User: What chemical problem does this site pose? The target is a flowering-plant protein containing an NADP-dependent oxidoreductase domain, and the binder is a nanobody.

Target: MMAVRNELQIPLVKLGNQGLEVSKLGFGCMILSGMYNSPLLDEDGIAVIKYAFSKGITFFHTSDVYGPHTNEILLGKALKQLPREKIQIATKFGIEKVEFPHMQVNGSPKYVRSCCEASLKHLDVQYIDLYYQHRVDTKVPIEETVGELKKLEEEGKVKYIGLSDASLDTIRRAHAVHPVTALQMEWSLWSPEIEDEIIPLCRELGIGIVPYSPLGRGFLVGKGAVENLAANSVLVHISPVFCVIHL

Starting binder: QVQLQESGGGLVQAGSSLRLACAATGSTFGIARMGWYRQAPGKQRGMVAIILGLGMKVYADSVKGRFTISRDNAKNTVYLQMNSLKPEDTATYYCHAVQILGDASLGLLENYWGQGTQVTVSS

A model of the two together, with the target as the first chain:
């Protein structure tokens, strides 16, 4: 008999107001793909994903650009060993090519559809729980991009949609076409402008926030510690574990 | 560029302990993950332990309960405490780091490997 302790349990919470429930802590799978050009690396990534699930994380994030593609494929392999109905998968589309420091984005409806079909195949799943546009393509009216996402939702291929790093105008216009469930945004860019404008809009529209931190800044509820970064010594904690922000 | 330097290997008797260290130098901004891998003669390189942000640690089944990975951010150093060593732990141990390049949301990753340090466990 296990003694009763104060063990932390990761609660399920609502992300946005469209009915999506996720674990309060999610896992960003991005850091797994750089390892995975070999069978040994697949086993390592699968072990990490299963470990995260064993600790109560049900919300997993990937993107078609990670790897590219190999990150979604890795997550798909792990999902075969896990109960799909208890897991919420988020992936992303819209970055067609990366030639650092430049990227090519594509928000056209035809491209959106082809990306969704490819991601379903890579993940080897029948549906994606949360499907983000990774970067907005300003050469395509957002209404056209979201119009295609709405069709994909009506077909049962995606359940909820999101935007990453979108402007206020883009969020309003997108939401008017089809409800936006979540906004992904960089945590280290929090500023008075973000707090004064984006947060009230997300509260008004019922949009959840999924933060990420590329610089290893505080990431958890309560702002985790970003410690002194010494010159030449930075082991930046880009945590794969993130906390959803419920407004 | 990231450079990784392992130390602490050696020849020991079964049941002994060793502590490996891996010091990271150079441009270490954006390192998201570090770990230890090992390769015995005639075998593929395999994960021993990895450490992720916020104290998340994953171990190979063969070392659970005997090995502990830890990190000292102030020293840019990752450690592997290896207790209750067995002859089957004999291998070259490699430090591994994953650096995120540019905007982390893009998933551009680069891998770095140390030169390896030999651990030999005699019966």
């Amino acid at each position: 008999m296990m003694a009763v302790r104060n063990e932390l349990q990761i609660p399920l919470v609502k992300l946005g107001n469209q009915g999506l429930e996720v674990s309060k802590l999610g896992f960003g799978c991005m850091i797994l793909s750089g390892m995975y050009n070999s069978p040994l690396l697949d086993e390592d990534g699968i072990a990490v994903i299963k470990y995260a699930f064993s600790k109560g994380i049900t919300f997993f994030h990937t993107s078609d650009v990670y790897g590219p593609h190999t990150n979604e494929i890795l997550l798909g392999k792990a999902l075969k060993q896990l109960p799909r109905e208890k897991i919420q998968i988020a992936t992303k589309f819209g970055i067609e090519k990366v030639e650092f420091p430049h990227m090519q984005v594509n928000g056209s409806p035809k491209y959106v559809r082809s990306c969704c079909e490819a991601s379903l195949k890579h993940l080897d799943v029948q549906y994606i729980d949360l499907y983000y546009q990774h970067r907005v393509d300003t050469k395509v009216p957002i209404e056209e991009t979201v119009g295609e996402l709405k069709k994909l939702e009506e077909e049962g291929k995606v359940k909820y949609i999101g935007l990453s790093d979108a402007s206020l105008d883009t969020i309003r216009r997108a939401h008017a076409v089809h409800p936006v469930t979540a906004l992904q945004m960089e945590w280290s860019l929090w500023s008075p402008e973000i707090e004064d404008e984006i947060i009230p809009l997300c509260r008004e529209l019922g949009i959840g926030i999924v933060p990420y931190s590329p610089l290893g800044r505080g990431f958890l509820v309560g702002k985790g510690a970003v410690e002194n970064l010494a010159a030449n010594s930075v082991l930046v904690h880009i945590s794969p574990v993130f906390c959803v922000i419920h407004l | 560029q990231v450079q990784l330097q392992e130390s602490g290997g050696g020849l020991v008797q079964a049941g002994s302990s060793l502590r490996l260290a891996c010091a990271a130098t150079g441009s270490t901004f954006g390192i998201a993950r570090m770990g230890w891998y090992r390769q015995a003669p005639g075998k593929q390189r395999g994960m021993v332990a990895i450490i992720l942000g916020l104290g998340m640690k994953v171990y190979a089944d063969s070392v659970k309960g005997r090995f502990t990975i830890s990190r000292d951010n102030a020293k840019n150093t990752v450690y592997l405490q290896m207790n209750s060593l067995k002859p089957e732990d004999t291998a070259t141990y490699y430090c591994h780091a994953v650096q995120i390049l540019g905007d982390a949301s893009l998933g551009l990753l680069e891998n770095y490997w140390g030169q390896g340090t030999q651990v030999t466990v005699s019966s």

Advisor: The site mixes greasy helix faces and loops with polar and charged groups, so a binder must cover hydrocarbon without stranding hydrogen-bond partners. All structures and binding outcomes here are computed from modelled complexes, not measured. Numbering is sequential along each chain, with no antibody scheme, and each mutant is built on and compared with the running best.

User: Is binding lost with I100H?

Advisor: Yes, predicted binding declines. In the binder's CDR3, Ile100 rests against target Met30 and Ile238. Histidine trades both for target Leu215, and the pose shifts. This greasy patch probably suits a branched aliphatic chain better than a ring.

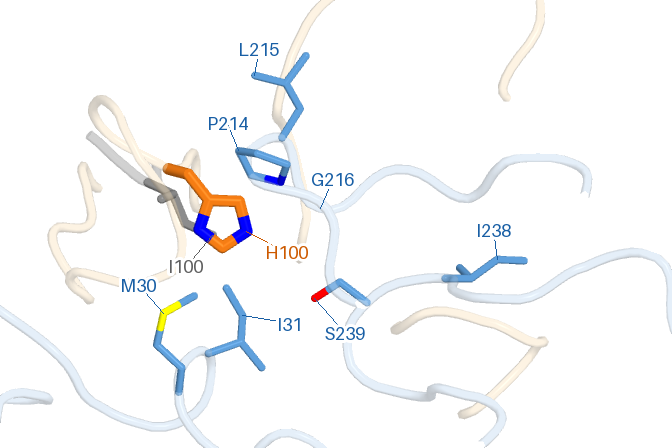
I100H near target Met30, Leu215 and Ile238, with the old side chain gray, the new one orange and target residues blue. Only one of the repeated predictions is pictured each time, with dashes for its possible hydrogen bonds; the discussion ignores those that don't recur across predictions.

User: Characterise the effect of L109V on binding.

Advisor: Neutral: predicted binding is about the same, so leucine stays. Binder Leu109, in CDR3, lies along target Ile31, Ser33 and Gly34. The shorter valine keeps only Ser33, but contacts gained elsewhere in a shifted pose may compensate.

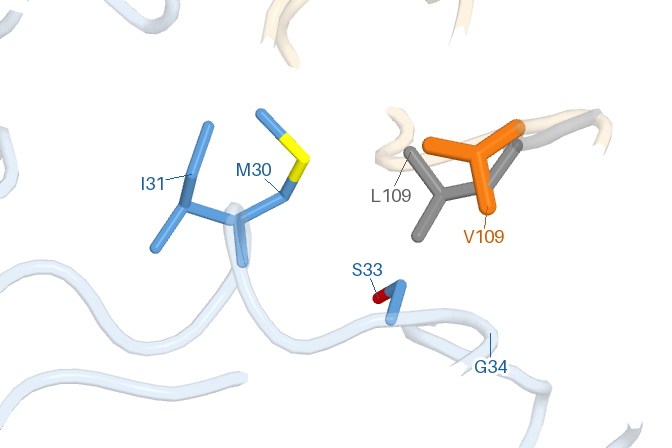
L109V beside target Ile31, Ser33 and Gly34.

User: Is the L109Y mutant likely to gain or lose affinity?

Advisor: Likely to lose it. Tyrosine hydrogen-bonds to the backbone of target Ser33 but gives up target Ile31. The binder also moves, bringing its Asp103 near the like-charged target Asp165. The ring may be too bulky for this spot.

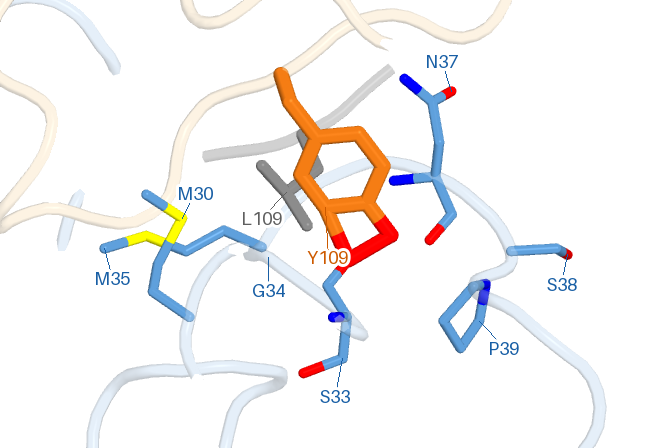
L109Y beside target Ser33, Gly34 and Met35.

User: Is binding lower or higher after A32W with G107I?

Advisor: Much lower, by prediction. Binder Ala32, in CDR1, sits against target Ile238, while Gly107, in CDR3, grazes target Met30 and Tyr66. The mutant cannot be placed reliably. Crowding is plausible, but either enlargement could be responsible.

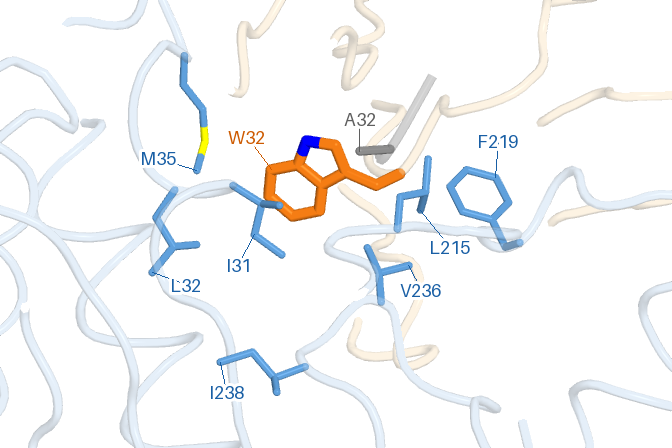
A32W among target Ile31, Leu215 and Ile238.

User: Is binding lost with I100W and L109N?

Advisor: Yes, predicted binding falls sharply, and no dependable pose emerges. Tryptophan adds bulk where isoleucine met target Met30 and Ile238, and asparagine puts a polar amide where leucine met target Ile31. Their effects cannot be separated.

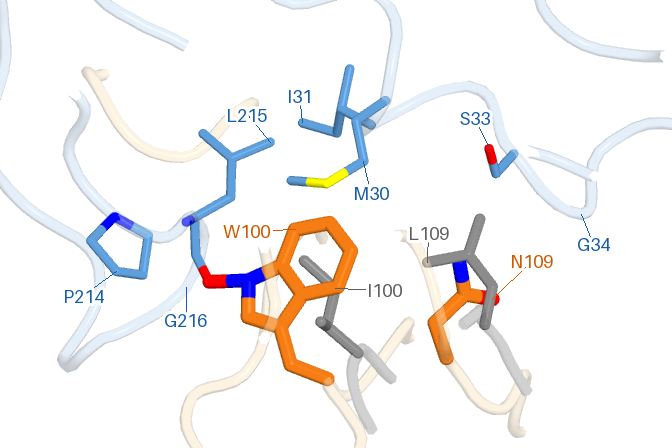
I100W and L109N near target Met30, Ile31 and Ser33.

User: How would you characterise the effect of L106P?

Advisor: Unfavourable: predicted binding suffers. Binder Leu106, in CDR3, only brushes target Val65, Tyr66, Ile95 and Met103, yet proline leaves the pose uncertain. Such light contacts explain little; the loop's shape may be what matters.

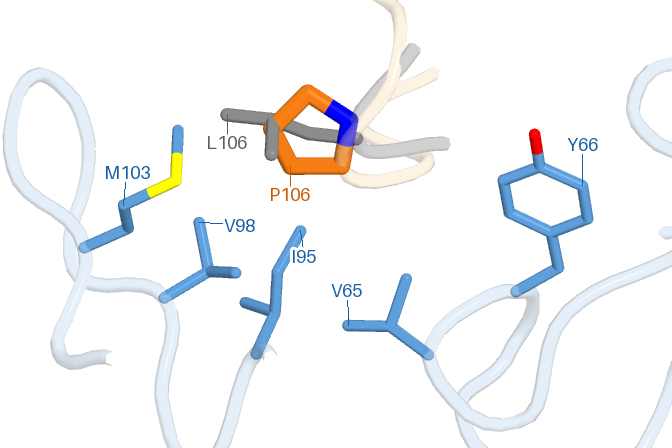
L106P near target Val65, Tyr66, Ile95 and Met103.

User: Assess whether M56S with S105H is likely to gain or lose affinity.

Advisor: Likely to lose a great deal. Binder Met56, in CDR2, covers target Phe27, Tyr51 and Ala52. Binder Ser105, in CDR3, hydrogen-bonds to target Arg135 and, through its backbone, to target Tyr66 and His134. The mutant has no trustworthy pose; lost hydrophobic cover, a crowded polar pocket, or both could explain it.

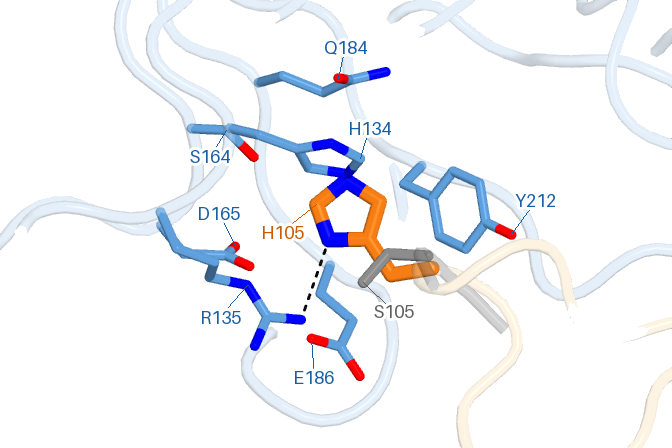
S105H among target His134, Arg135 and Tyr212.

User: Is binding lower or higher after M56W with N111D?

Advisor: Higher, in the prediction, and this becomes the running best. Trp56 keeps methionine's partners and adds target Lys55, Ile57 and Val241. In CDR3, Asp111 exchanges asparagine's hydrogen bond to the backbone of target Gly34 for contact with target Met35. A broad ring plausibly suits the hydrophobic helix face, though neither replacement is tested alone.

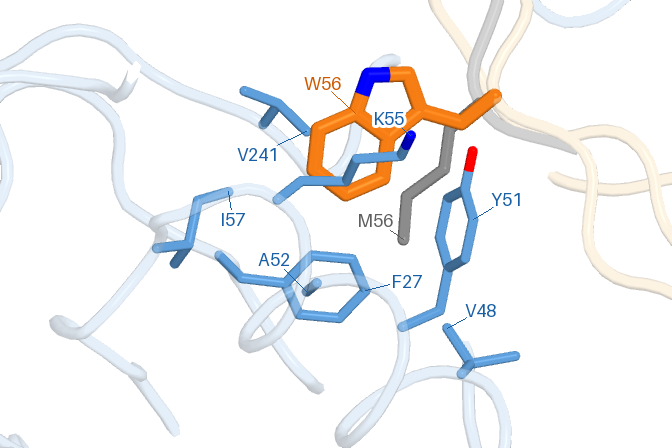
M56W against target Phe27, Tyr51, Lys55 and Ile57.

User: Is binding lost with I100F and L106V?

Advisor: Yes, predicted binding declines steeply, with no credible pose. Binder Ile100 had been touching target Met30, Ile31 and Ile238, while Leu106 made only glancing contacts. A ring at 100 is again suspect, but valine may share the blame.

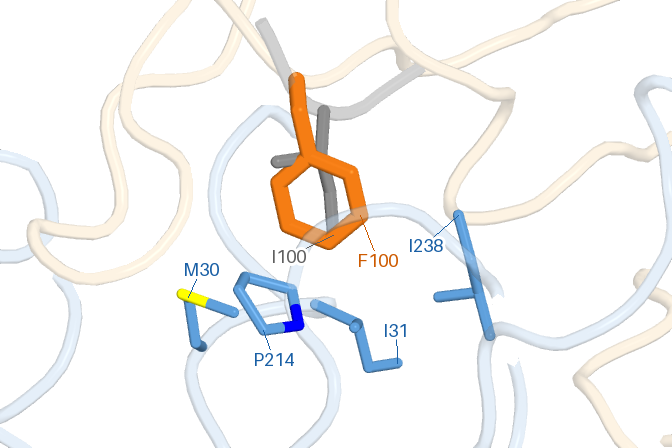
I100F near target Met30, Ile31 and Ile238.

User: Characterise the effect of R33M.

Advisor: Strongly favourable: predicted binding improves greatly, making this the running best. Binder Arg33, in CDR1, lay against target Leu40. Methionine keeps that contact and adds target Ile31. It offers a similarly flexible chain without the charge, which probably suits these greasy neighbours.

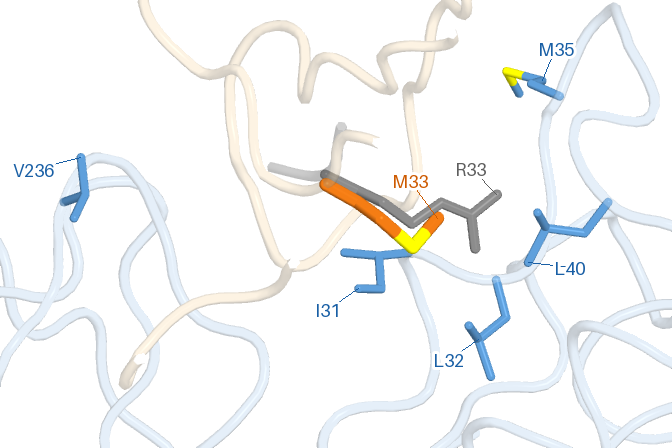
R33M among target Ile31, Met35 and Leu40.

User: Is L106Y likely to gain or lose affinity?

Advisor: Likely to lose much of it. Binder Leu106 now leans on target Met103. Tyrosine also reaches target Val98, Phe100 and Pro101, hydrogen-bonding to the Pro101 backbone. But the pose shifts, parting binder Ala32 from target Ile238 and binder Met33 from target Leu40. The local gain seems to cost fit elsewhere.

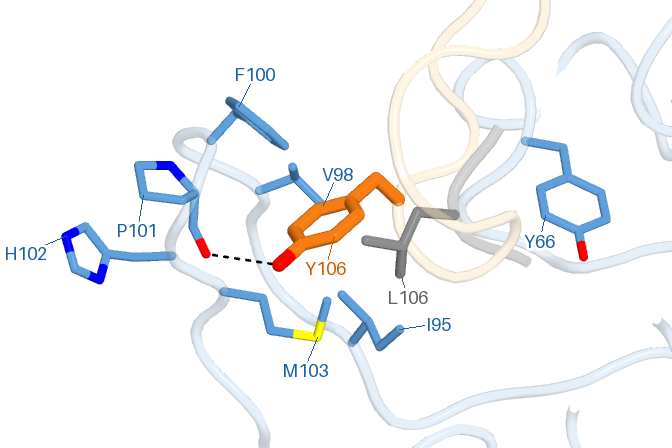
L106Y beside target Val98, Phe100, Pro101 and Met103.

User: Is binding lower or higher after K57G with A104P?

Advisor: Predicted binding is higher, and both join the running best. In CDR2, position 57 only skims target Tyr51, before and after. In CDR3, Ala104 touched target Pro214, whereas proline nestles against target Glu186, Tyr212 and Ser213. As the pose shifts, binder Leu52 and Val58 reach target Val48, while binder Trp56 leaves target Phe27 and Ala52. Proline may stiffen the loop and glycine may let CDR2 settle, but the credit cannot be divided.

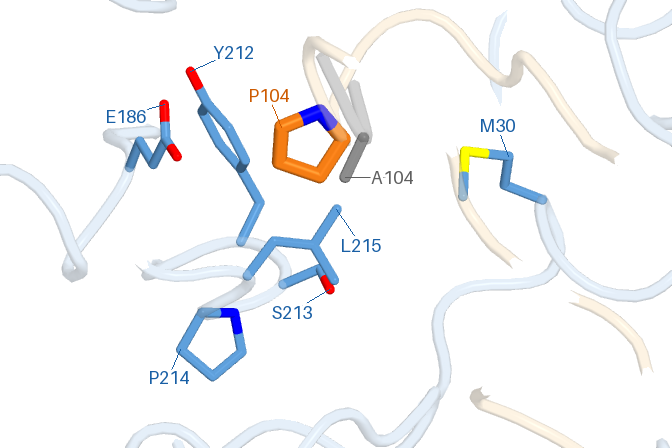
A104P beside target Glu186, Tyr212 and Ser213.

User: Is binding lost with V58L and L106N?

Advisor: Yes, it is predicted to decline. In CDR2, leucine meets the same target residues as Val58: Ala47, Val48 and Tyr51. Asn106 loosens the contact with target Met103. That lost hydrophobic packing may matter, though V58L could contribute.

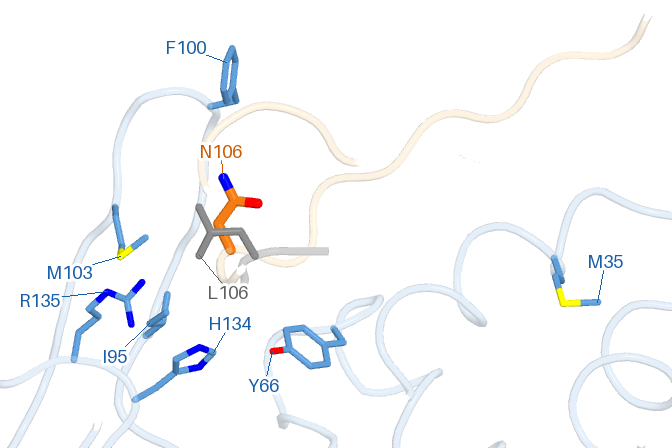
L106N near target Tyr66, Ile95 and Met103.

User: Characterise the effect of L106N with G107D.

Advisor: Very unfavourable: predicted binding suffers badly. Asn106 leaves target Met103. Binder Gly107 had a backbone-to-backbone hydrogen bond with target Met35; aspartate loses it and meets target Tyr66 in a shifted pose. The drop exceeds that of the other L106N pairing, hinting that position 107 has little room, though aspartate is not tested alone.

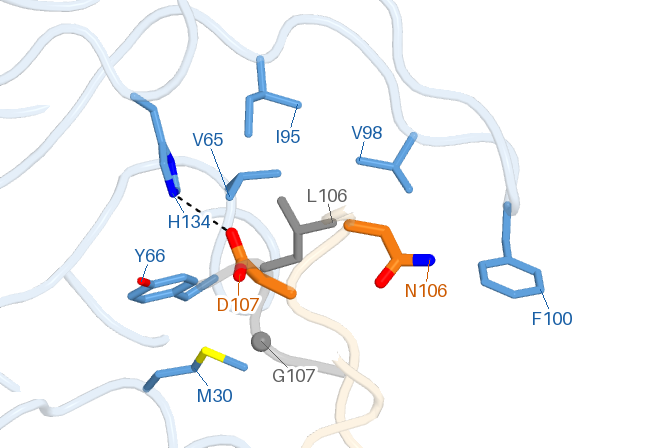
G107D and L106N near target Val65, Tyr66 and Val98.

User: Assess whether L106F is likely to gain or lose affinity.

Advisor: Likely to lose it. Phenylalanine keeps target Met103 and adds target Val98, Phe100, Pro101 and His102, but binder Ser105 leaves target Tyr212 and binder Leu108 leaves target Tyr36. As with tyrosine, extra contact appears to come at other residues' expense.

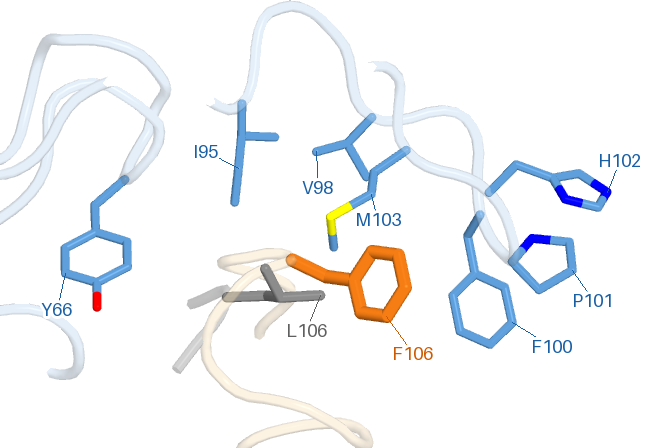
L106F beside target Phe100, Pro101, His102 and Met103.

User: Is binding lower or higher after S105P?

Advisor: Far lower, as modelled. Proline has neither a hydroxyl nor a backbone NH, and it abandons serine's hydrogen bonds to target Tyr66, His134 and Arg135, ending up against target Ile95 and Met103. The displaced binder also loses the salt bridge from its Asp103 to target Arg135. Serine probably anchors the loop.

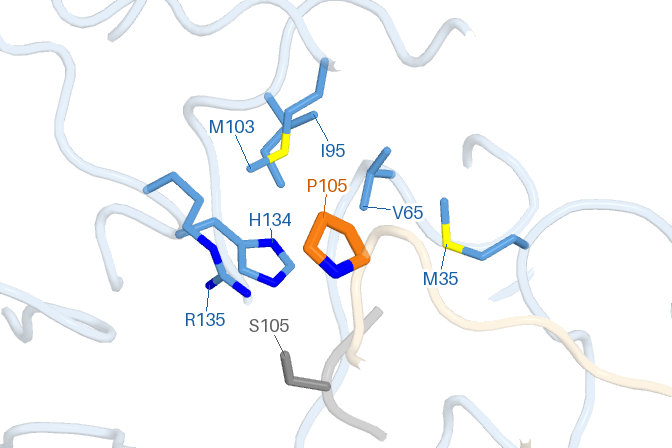
S105P near target Ile95, Met103, His134 and Arg135, with the old binder laid onto the new pose.

User: Which design is best overall?

Advisor: The one carrying R33M, M56W, K57G, A104P and N111D. It is predicted to bind far better than the starting binder, with a confidently modelled interface.

Final binder: QVQLQESGGGLVQAGSSLRLACAATGSTFGIAMMGWYRQAPGKQRGMVAIILGLGWGVYADSVKGRFTISRDNAKNTVYLQMNSLKPEDTATYYCHAVQILGDPSLGLLEDYWGQGTQVTVSS

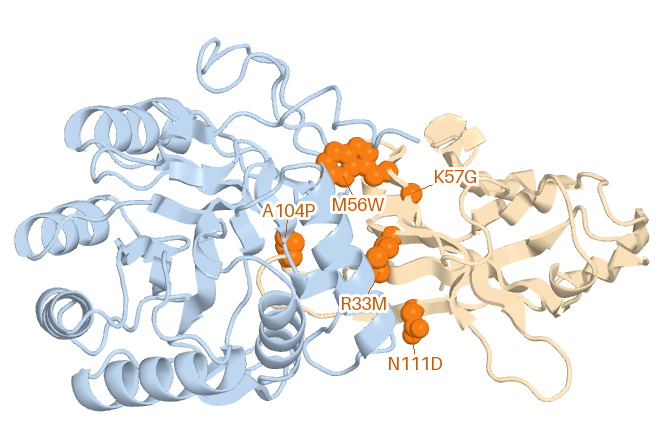
The whole final complex, with the target pale blue, the binder pale orange and side chains that differ from the start as orange spheres.

User: What does this target want from a binder?

Advisor: The predictions favour hydrophobic cover around a polar anchor. The anchor is the binder's small, hydrogen-bonding Ser105, with its Asp103 pairing with target Arg135. For the greasy patch around target Met30, Ile31 and Leu40, they favour uncharged methionine at binder position 33, isoleucine at 100 and an aliphatic chain at 109. Binder Trp56 and Val58 cover the target helix bearing Tyr51. Pro104 and Gly57 are supported only as a pair, as are Trp56 and Asp111.

They also favour keeping Leu106 and, less certainly, small residues at binder positions 32 and 107. They disfavour rings at 100, tyrosine at 109, proline at 105 or 106, and aromatics at 106, whose added contacts come with losses elsewhere.